The starting design was a 123-residue nanobody against a DUF1844 domain-containing protein from the PVC group of bacteria. It lay along a target helix, with all three of its binding loops (CDRs) in contact. Every structure and binding effect described here came from computation, not measurement.

Target sequence: MPEASFSFFVTTLAMQATIALGDVPEPQTNKSQENLPQAKFIVDTLGMLQEKTKGNLTQEEAALIEGVLYELRMSYVQKTGGKK

Starting nanobody: QVQLQESGGGLVQAGGSLRLSCTTSGLIDSIKYLSWFRQAPGEEREFVGAIDRKSGITDYADSVKGRFTISRDNAKNTFYLQMNSLKTEDTAVYYCAALERLSPTPPEYKKYWGQGTQVTVSS

Predicted starting complex, target first:
Amino acid sequence: MPEASFSFFVTTLAMQATIALGDVPEPQTNKSQENLPQAKFIVDTLGMLQEKTKGNLTQEEAALIEGVLYELRMSYVQKTGGKK
Amino acid sequence: QVQLQESGGGLVQAGGSLRLSCTTSGLIDSIKYLSWFRQAPGEEREFVGAIDRKSGITDYADSVKGRFTISRDNAKNTFYLQMNSLKTEDTAVYYCAALERLSPTPPEYKKYWGQGTQVTVSS
Repeated sequence: MPEASFSFFVTTLAMQATIALGDVPEPQTNKSQENLPQAKFIVDTLGMLQEKTKGNLTQEEAALIEGVLYELRMSYVQKTGGKK
Repeated sequence: QVQLQESGGGLVQAGGSLRLSCTTSGLIDSIKYLSWFRQAPGEEREFVGAIDRKSGITDYADSVKGRFTISRDNAKNTFYLQMNSLKTEDTAVYYCAALERLSPTPPEYKKYWGQGTQVTVSS
């Protein structure tokens, strides 16, 4: 069991978002399938988390959530053909 | 091990234009994106815009859309901020930044900052 941490929580949400984006196969079915509304919800949740924790993160934690959000948002934009 | 150096700041009249440069050096292959931020005295650092290193896709803050353009010259490891139609509200120290991906699994990132360059817009 990994330790409860900001980094583990963010990484867990990011994995769920990448599955929802269809970028990683769903572990139970081993199939990739898009659920863009769910992906957007998770990305927005991470954005809310970033804002709520602003000023209270280590440099490593802040870089992690920034980087995770960046990559997820880029994938989402590409999957929606540029619509946000 | 990424170093960033800004240049091109200075004094410009409102309505004028200025181009900032950010030269990157070191281990740049793992850089995900490059960005510009600015900070006016007594204010928090504000996002201005970013460019994805590989795809070239850009994003901008609403306050600068249509006036500022980010571009890159991969042969020179340099990216630019072209600032047009400058306003006195654009007066700030401008910083370039880079986000490096250290590991994909688990994801790890590191953010690098330049030293900043002053832009002053006079009326």

Residues are numbered sequentially along each chain, without an antibody numbering scheme. The nanobody's Lys32 and Arg101 formed salt bridges with the target's Glu71, and its Lys111 paired with Glu66. Its Tyr33, Asp52 and Ile57 covered the target's Glu66, Tyr70 and Met74, while CDR3 reached the patch around Leu64. Each design below was made from the template, meaning the best design so far, and compared with it.

## Design 1: S55Y, I57V, L99I

In CDR2, Ser55 grazed the target's Met74 and Ile57 rested against it, while Leu99 in CDR3 lay on Glu66. The design was far inferior by the score. All three replacements touched the same partners. Lys32 gained a backbone hydrogen bond to the target's Tyr70 but lost its Glu71 salt bridge, changes that hardly explain so large a drop.

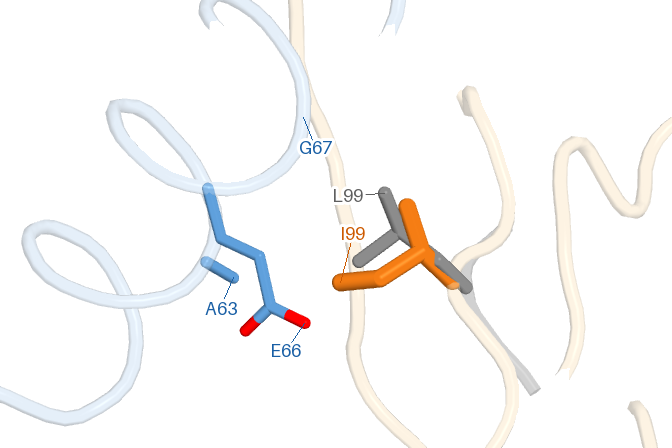
L99I near the target's Ala63, Glu66 and Gly67, with the old side chain gray, the new one orange and target residues blue. Here and below, any dashes link polar atoms that lie close in one sampled model; only those that persist from model to model count as bonds in the text.

## Design 2: K32N, P107F

Lys32 in CDR1 paired with the target's Glu71, and Pro107 in CDR3 touched Thr11 and Leu64. The modelled interface improved, and this became the template. Asn32 only brushed the target's Tyr70, but Phe107 reached Ala14, Met15, Thr18 and Val68. The nanobody's Tyr109 added hydrogen bonds to the helix backbone, while Tyr33 lost its bond to Glu66. Burying a ring against a largely nonpolar patch may have outweighed the lost polar contacts, though neither edit was tested alone.

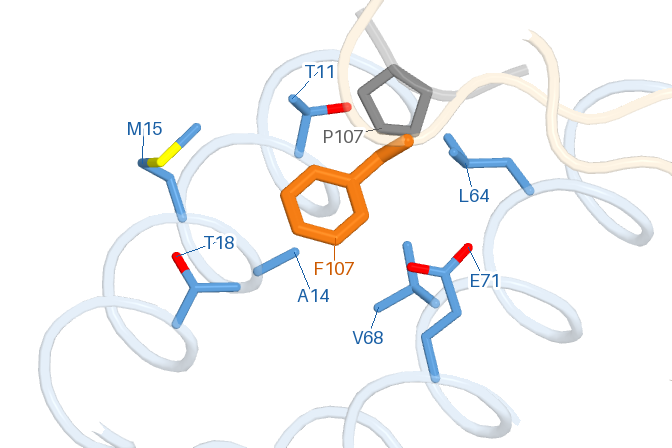
P107F with the target's Thr11, Ala14, Met15, Thr18, Leu64 and Val68.

## Design 3: E108K, Y109F

In CDR3, Glu108 had no lasting target contact. Tyr109 covered the target's Leu64, Gly67, Val68 and Glu71, hydrogen bonding to the last three. The design was about level by the score, so the template stayed. Lys108 found no steady partner either, while Phe109 kept the packing and added Ala63. Phenylalanine lacks tyrosine's hydroxyl, which suggests those hydrogen bonds offered little net benefit.

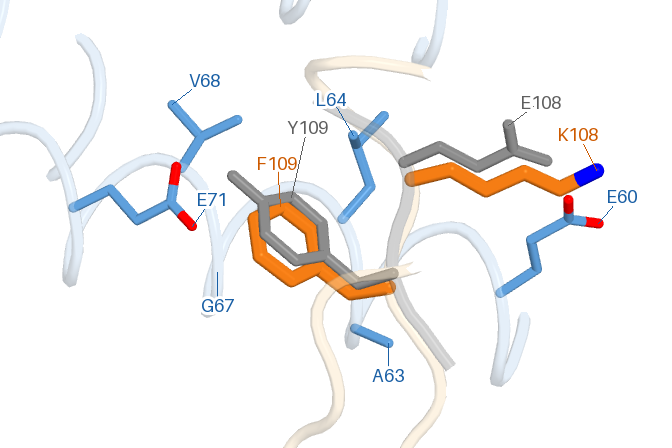
Y109F and E108K with the target's Ala63, Leu64, Gly67, Val68 and Glu71.

## Design 4: D52I, R101Y, Y109H

Asp52 hydrogen bonded to the target's Tyr70 and touched Met74. Arg101 paired with Glu71, and Tyr109 covered the helix around Gly67. This design was expected to be a much weaker binder, and no reliable pose emerged. Losing a salt bridge while making the ring at 109 smaller and more polar could have contributed.

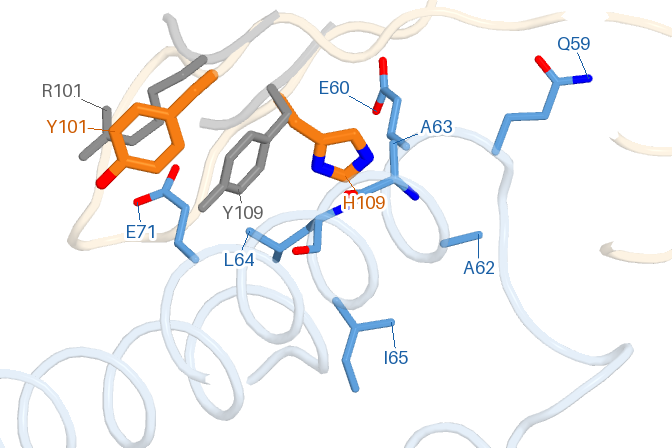
Y109H and R101Y overlaid on the template's pose, near the target's Ala63, Leu64 and Glu71.

## Design 5: N32K, Y109F

Asn32 skimmed the target's Tyr70, and Tyr109 both packed and hydrogen bonded around Gly67. Together the edits were expected to enhance affinity, and both were carried forward. The pose shifted, leaving Phe109 on the target's Ala63 and Gly67 and Lys32 without a steady contact. Tyr33 moved from the target's Glu66 to Glu71 and Met74, and framework residue Phe47 met Tyr70. Since Y109F had been part of a neutral pair in design 3, the gain may have depended on this reseating.

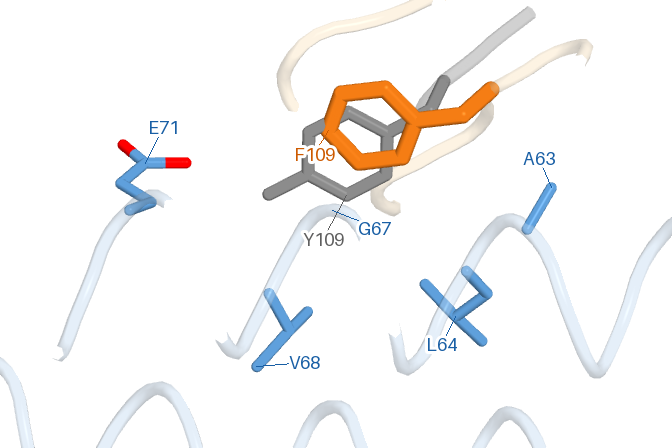
Y109F with the target's Ala63, Leu64, Gly67, Val68 and Glu71.

## Design 6: A50I, I57H, K111H

In CDR2, Ala50 sat against the target's Tyr70, and Ile57 against Met74 and Gln78. Lys111 in CDR3 paired with Glu66. The modelled interface deteriorated sharply, with no dependable placement. Isoleucine may have crowded Tyr70, and histidine, being mostly uncharged, is a poor substitute for lysine in a salt bridge.

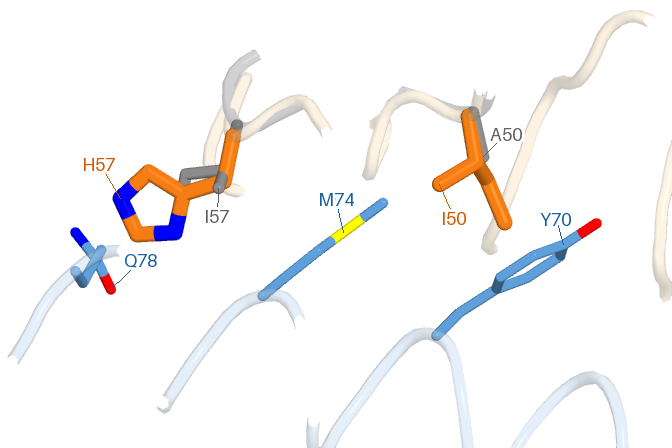
I57H and A50I overlaid on the template's pose, with the target's Tyr70, Met74 and Gln78.

## Design 7: S35L, R101L

Ser35 in CDR1 lightly touched the target's Glu66 and Tyr70, and Arg101 paired with Glu71. The edits were expected to hurt badly, and the binding position became uncertain. Leucine cannot balance a glutamate's charge, and it may have been too bulky for the serine's space.

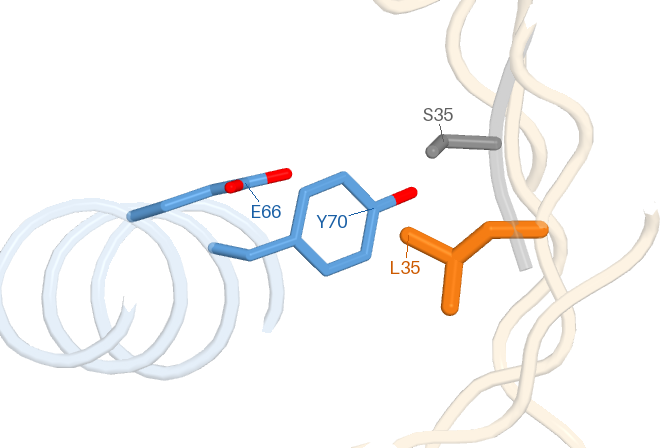
S35L beside the target's Glu66 and Tyr70.

## Design 8: Y33F, F109L

Tyr33 lay across the target's Tyr70, Glu71 and Met74, while Phe109 covered Ala63 and Gly67. By the score, the result was far inferior, and it had no trustworthy pose. Glycine leaves a flat spot on a helix, which a branched leucine might cover less well than a ring, though the two edits could not be separated here.

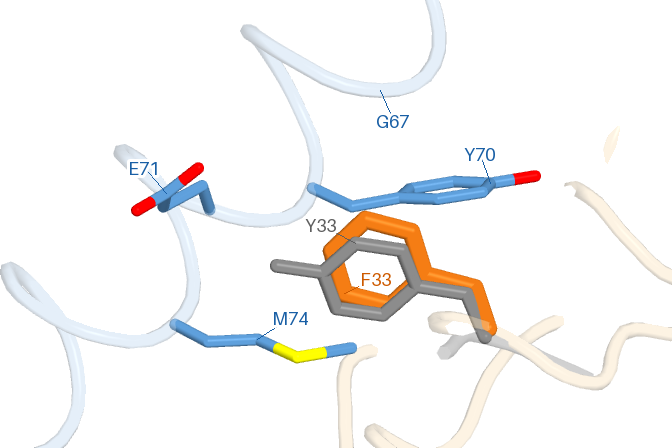
Y33F overlaid on the template's pose, with the target's Gly67, Tyr70, Glu71 and Met74.

## Design 9: F107P, K111I

Phe107 touched the target's Ala14 and Val68, and Lys111 formed a salt bridge with Glu66. The pair was expected to reduce affinity greatly, and no clear pose was found. Proline had occupied position 107 in the starting design, so the lost charge at 111 was the likelier cause.

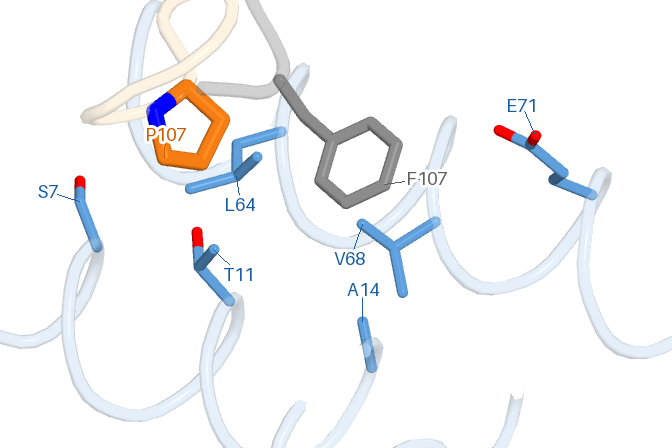
F107P overlaid on the template's pose, near the target's Thr11, Ala14, Leu64 and Val68.

## Design 10: D52A, R101Y, E108D

Asp52 now only grazed the target's Met74, Arg101 paired with Glu71, and Glu108 had no regular partner. A much weaker binder was predicted. The nanobody adopted a different pose, with Ala52 brushing the target's Tyr70, Tyr101 on Arg73 and Asp108 paired with Lys84. That new salt bridge, at the target's very end, apparently could not make up for the lost arrangement.

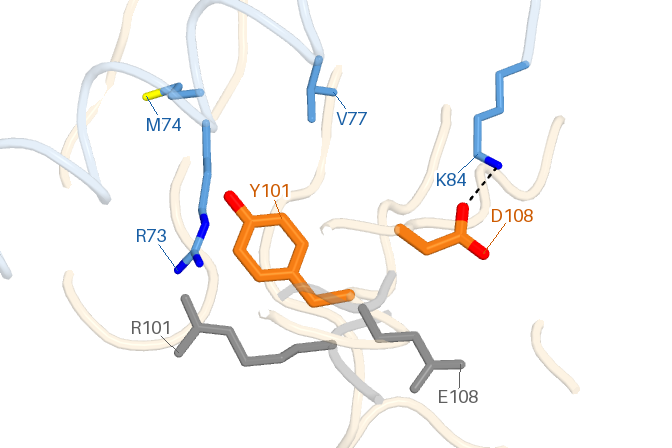
R101Y and E108D with the target's Arg73, Met74, Val77 and Lys84, the old binder overlaid on the new pose.

## Design 11: Y33S, I57F, K111S

Tyr33 spanned the target's Tyr70, Glu71 and Met74, Ile57 touched Met74 and Gln78, and Lys111 paired with Glu66. The modelled interface deteriorated severely and could not be located with confidence. The serines removed a broad packing surface and a positive charge, either of which might have mattered.

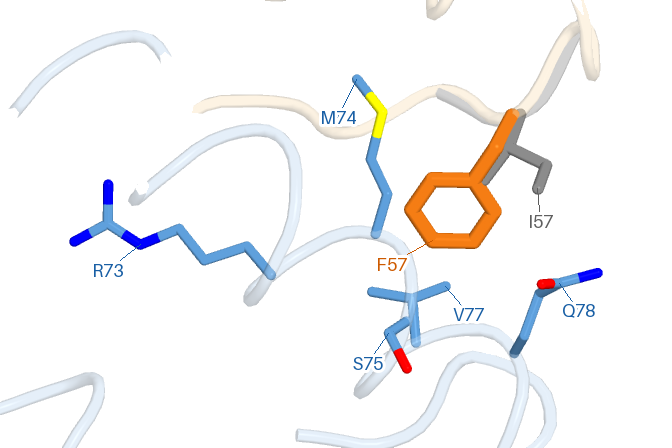
I57F overlaid on the template's pose, near the target's Arg73, Met74, Val77 and Gln78.

## Design 12: R101I, F107W

Arg101 held its salt bridge to the target's Glu71, and Phe107 rested on Ala14 and Val68. This combination was expected to hurt considerably, and its pose was unresolved. Isoleucine removed the charge pairing, and tryptophan may have been too large for the site.

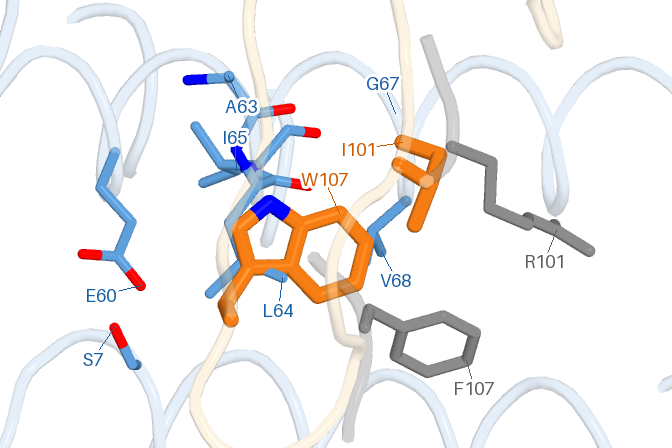
F107W and R101I overlaid on the template's pose, near the target's Ala63, Leu64, Gly67 and Val68.

## Design 13: Y33V, S35V, E108N

Tyr33 packed against the target's Tyr70, Glu71 and Met74, Ser35 skimmed Glu66 and Tyr70, and Glu108 made no steady contact. The design proved far inferior by the score, without a convincing pose. Valine at 33 was probably too short to cover the same surface, although the other edits may have shared the cost.

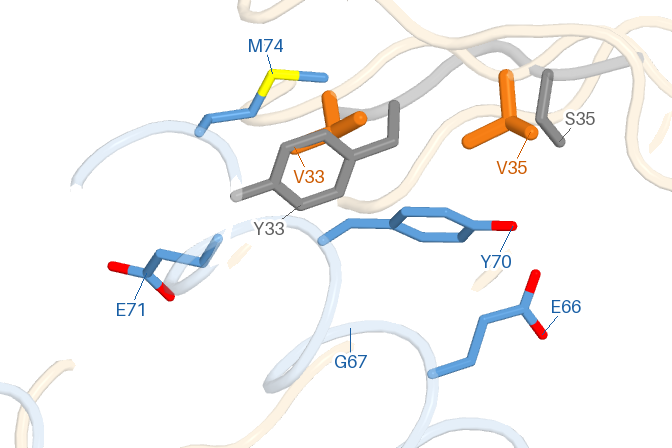
Y33V and S35V with the target's Glu66, Gly67, Tyr70, Glu71 and Met74.

## Design 14: Y33F, D59M, F107P

Tyr33 lay on the target's Tyr70, Glu71 and Met74. Asp59 in CDR2 made only glancing contact with Arg73, Met74 and Lys84, and Phe107 touched Ala14 and Val68. The design was expected to be a stronger binder and became the template.

Phe33 kept the tyrosine's contacts and added the target's Gly67, Met59 packed against Tyr70, Arg73 and Met74, and both Pro107 and Phe109 met Leu64. A flexible, nonpolar methionine plausibly suited this surface better than a short, charged aspartate, but no edit earned the credit alone. Because Y33F and F107P were tolerated here, F109L and K111I became the main suspects in designs 8 and 9.

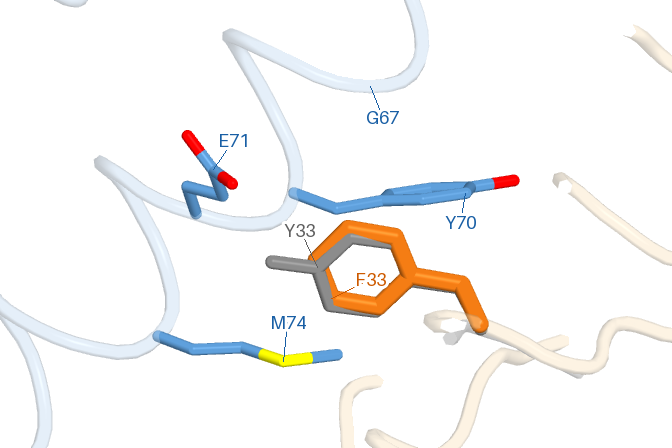
Y33F with the target's Gly67, Tyr70, Glu71 and Met74.

## Design 15: F33I, D52E, I57L

Phe33 covered the target's Gly67, Tyr70, Glu71 and Met74. Asp52 brushed Met74, and Ile57 touched Met74 and Gln78. The edits were expected to reduce affinity substantially. Glu52 and Leu57 each made a backbone hydrogen bond with the target's Tyr70, but Ile33 touched only that tyrosine, and the nanobody's Phe47 and Leu99 lost contact with it. The new bonds seemingly could not replace the lost packing.

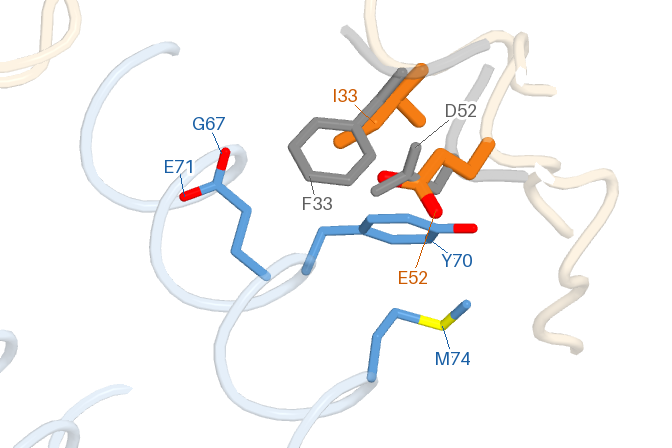
F33I and D52E with the target's Gly67, Tyr70, Glu71 and Met74.

## Design 16: S35T, F109P

Ser35 sat at the edge of the target's Glu66 and Tyr70, while Phe109 covered Ala63, Leu64 and Gly67. The modelled interface deteriorated greatly, leaving no credible pose. Proline removed the aromatic face and may also have distorted CDR3.

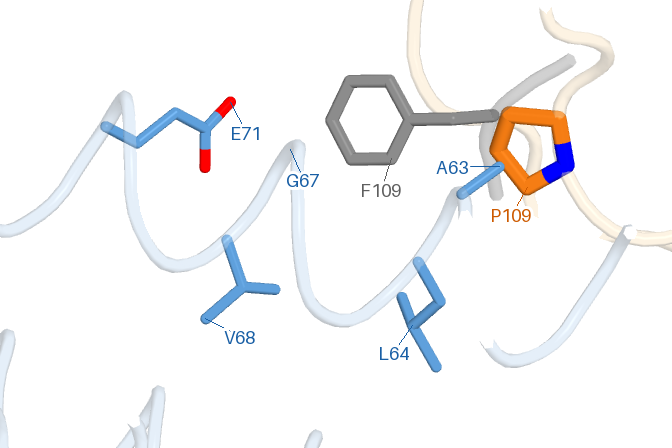
F109P overlaid on the template's pose, with the target's Ala63, Leu64 and Gly67.

## Design 17: L99P, R101K

Leu99 packed against the target's Ala63, Glu66 and Tyr70, and Arg101 paired with Glu71. These edits were expected to hurt severely, and the placement was unreliable. Lysine kept the positive charge, so proline's shorter reach and restricted backbone were plausible causes, though arginine's geometry may also have mattered.

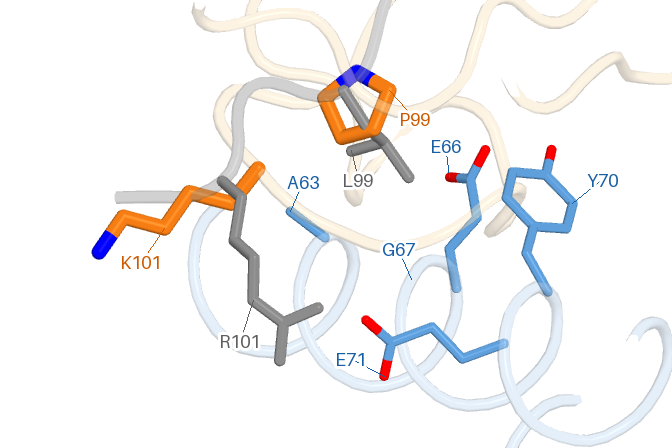
L99P and R101K overlaid on the template's pose, with the target's Ala63, Glu66, Tyr70 and Glu71.

## Design 18: S35N, L99R

Ser35 grazed the target's Glu66 and Tyr70, and Leu99 lay against both as well as Ala63. The design was expected to be a far weaker binder, with no well-defined pose. Although arginine can pair with glutamate, two larger polar side chains may not have fitted this packed region.

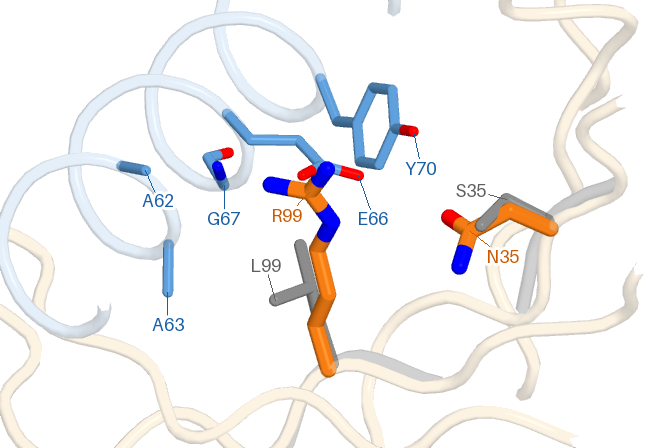
L99R and S35N overlaid on the template's pose, near the target's Ala63, Glu66, Gly67 and Tyr70.

## Design 19: D52N, P107D, F109M

Asp52 lightly touched the target's Met74, Pro107 rested on Leu64, and Phe109 covered Ala63, Leu64 and Gly67. The outcome was far inferior by the score. The pose shifted, and none of the new residues held a steady contact. Placing a charge beside the target's Leu64 while removing the ring probably loosened CDR3.

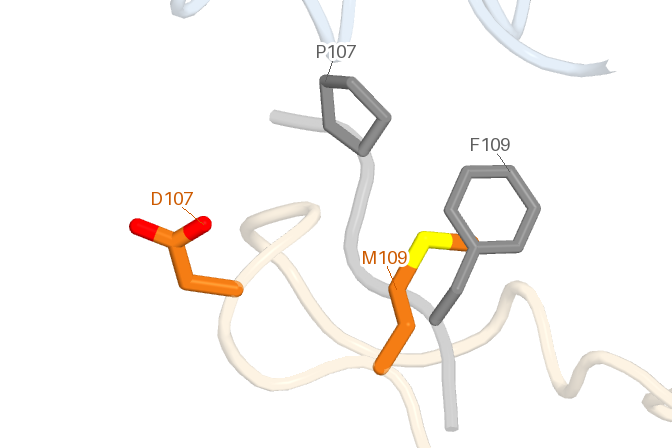
F109M and P107D, with the old binder overlaid on the new pose and no target residue close enough to draw.

## What the predictions favor

Design 14 was the best overall, far superior to the start by the score and with a confidently modelled interface. Positions 32 and 107 had returned to their original residues, leaving Y33F, D59M and Y109F as the net edits.

Final nanobody: QVQLQESGGGLVQAGGSLRLSCTTSGLIDSIKFLSWFRQAPGEEREFVGAIDRKSGITMYADSVKGRFTISRDNAKNTFYLQMNSLKTEDTAVYYCAALERLSPTPPEFKKYWGQGTQVTVSS

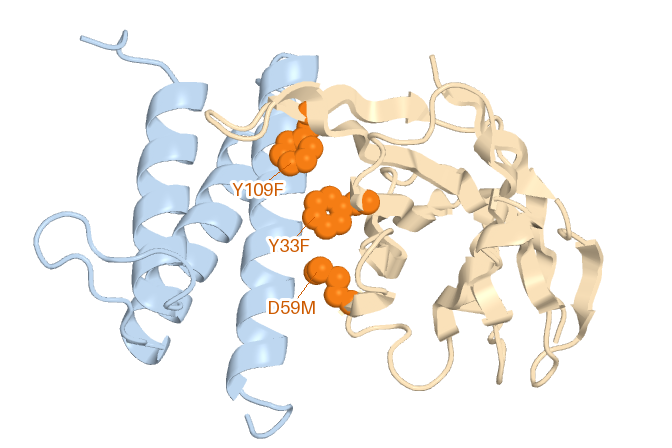
The final complex, with the target pale blue, the nanobody pale orange and side chains that differ from the start as orange spheres.

The predictions favored nonpolar coverage of the target helix from Ala63 to Gln78. That meant aromatic rings at nanobody positions 33 and 109, both phenylalanine in the best design, on the surface around the target's Gly67. The nanobody's Phe47, Ala50, Met59 and Leu99 gathered around the target's Tyr70, while Ile57 and Met59 covered Met74. Position 107 accepted proline or phenylalanine. Two positive charges completed the interface, with the nanobody's Arg101 pairing with Glu71 and its Lys111 with Glu66.

The changes to avoid were removing those charges, replacing either ring with a non-aromatic side chain, enlarging Ser35 and replacing Leu99. Every design with such an edit fared much worse, although each carried other edits too, so these are patterns rather than isolated effects. Extra hydrogen bonds did not appear to compensate for lost packing.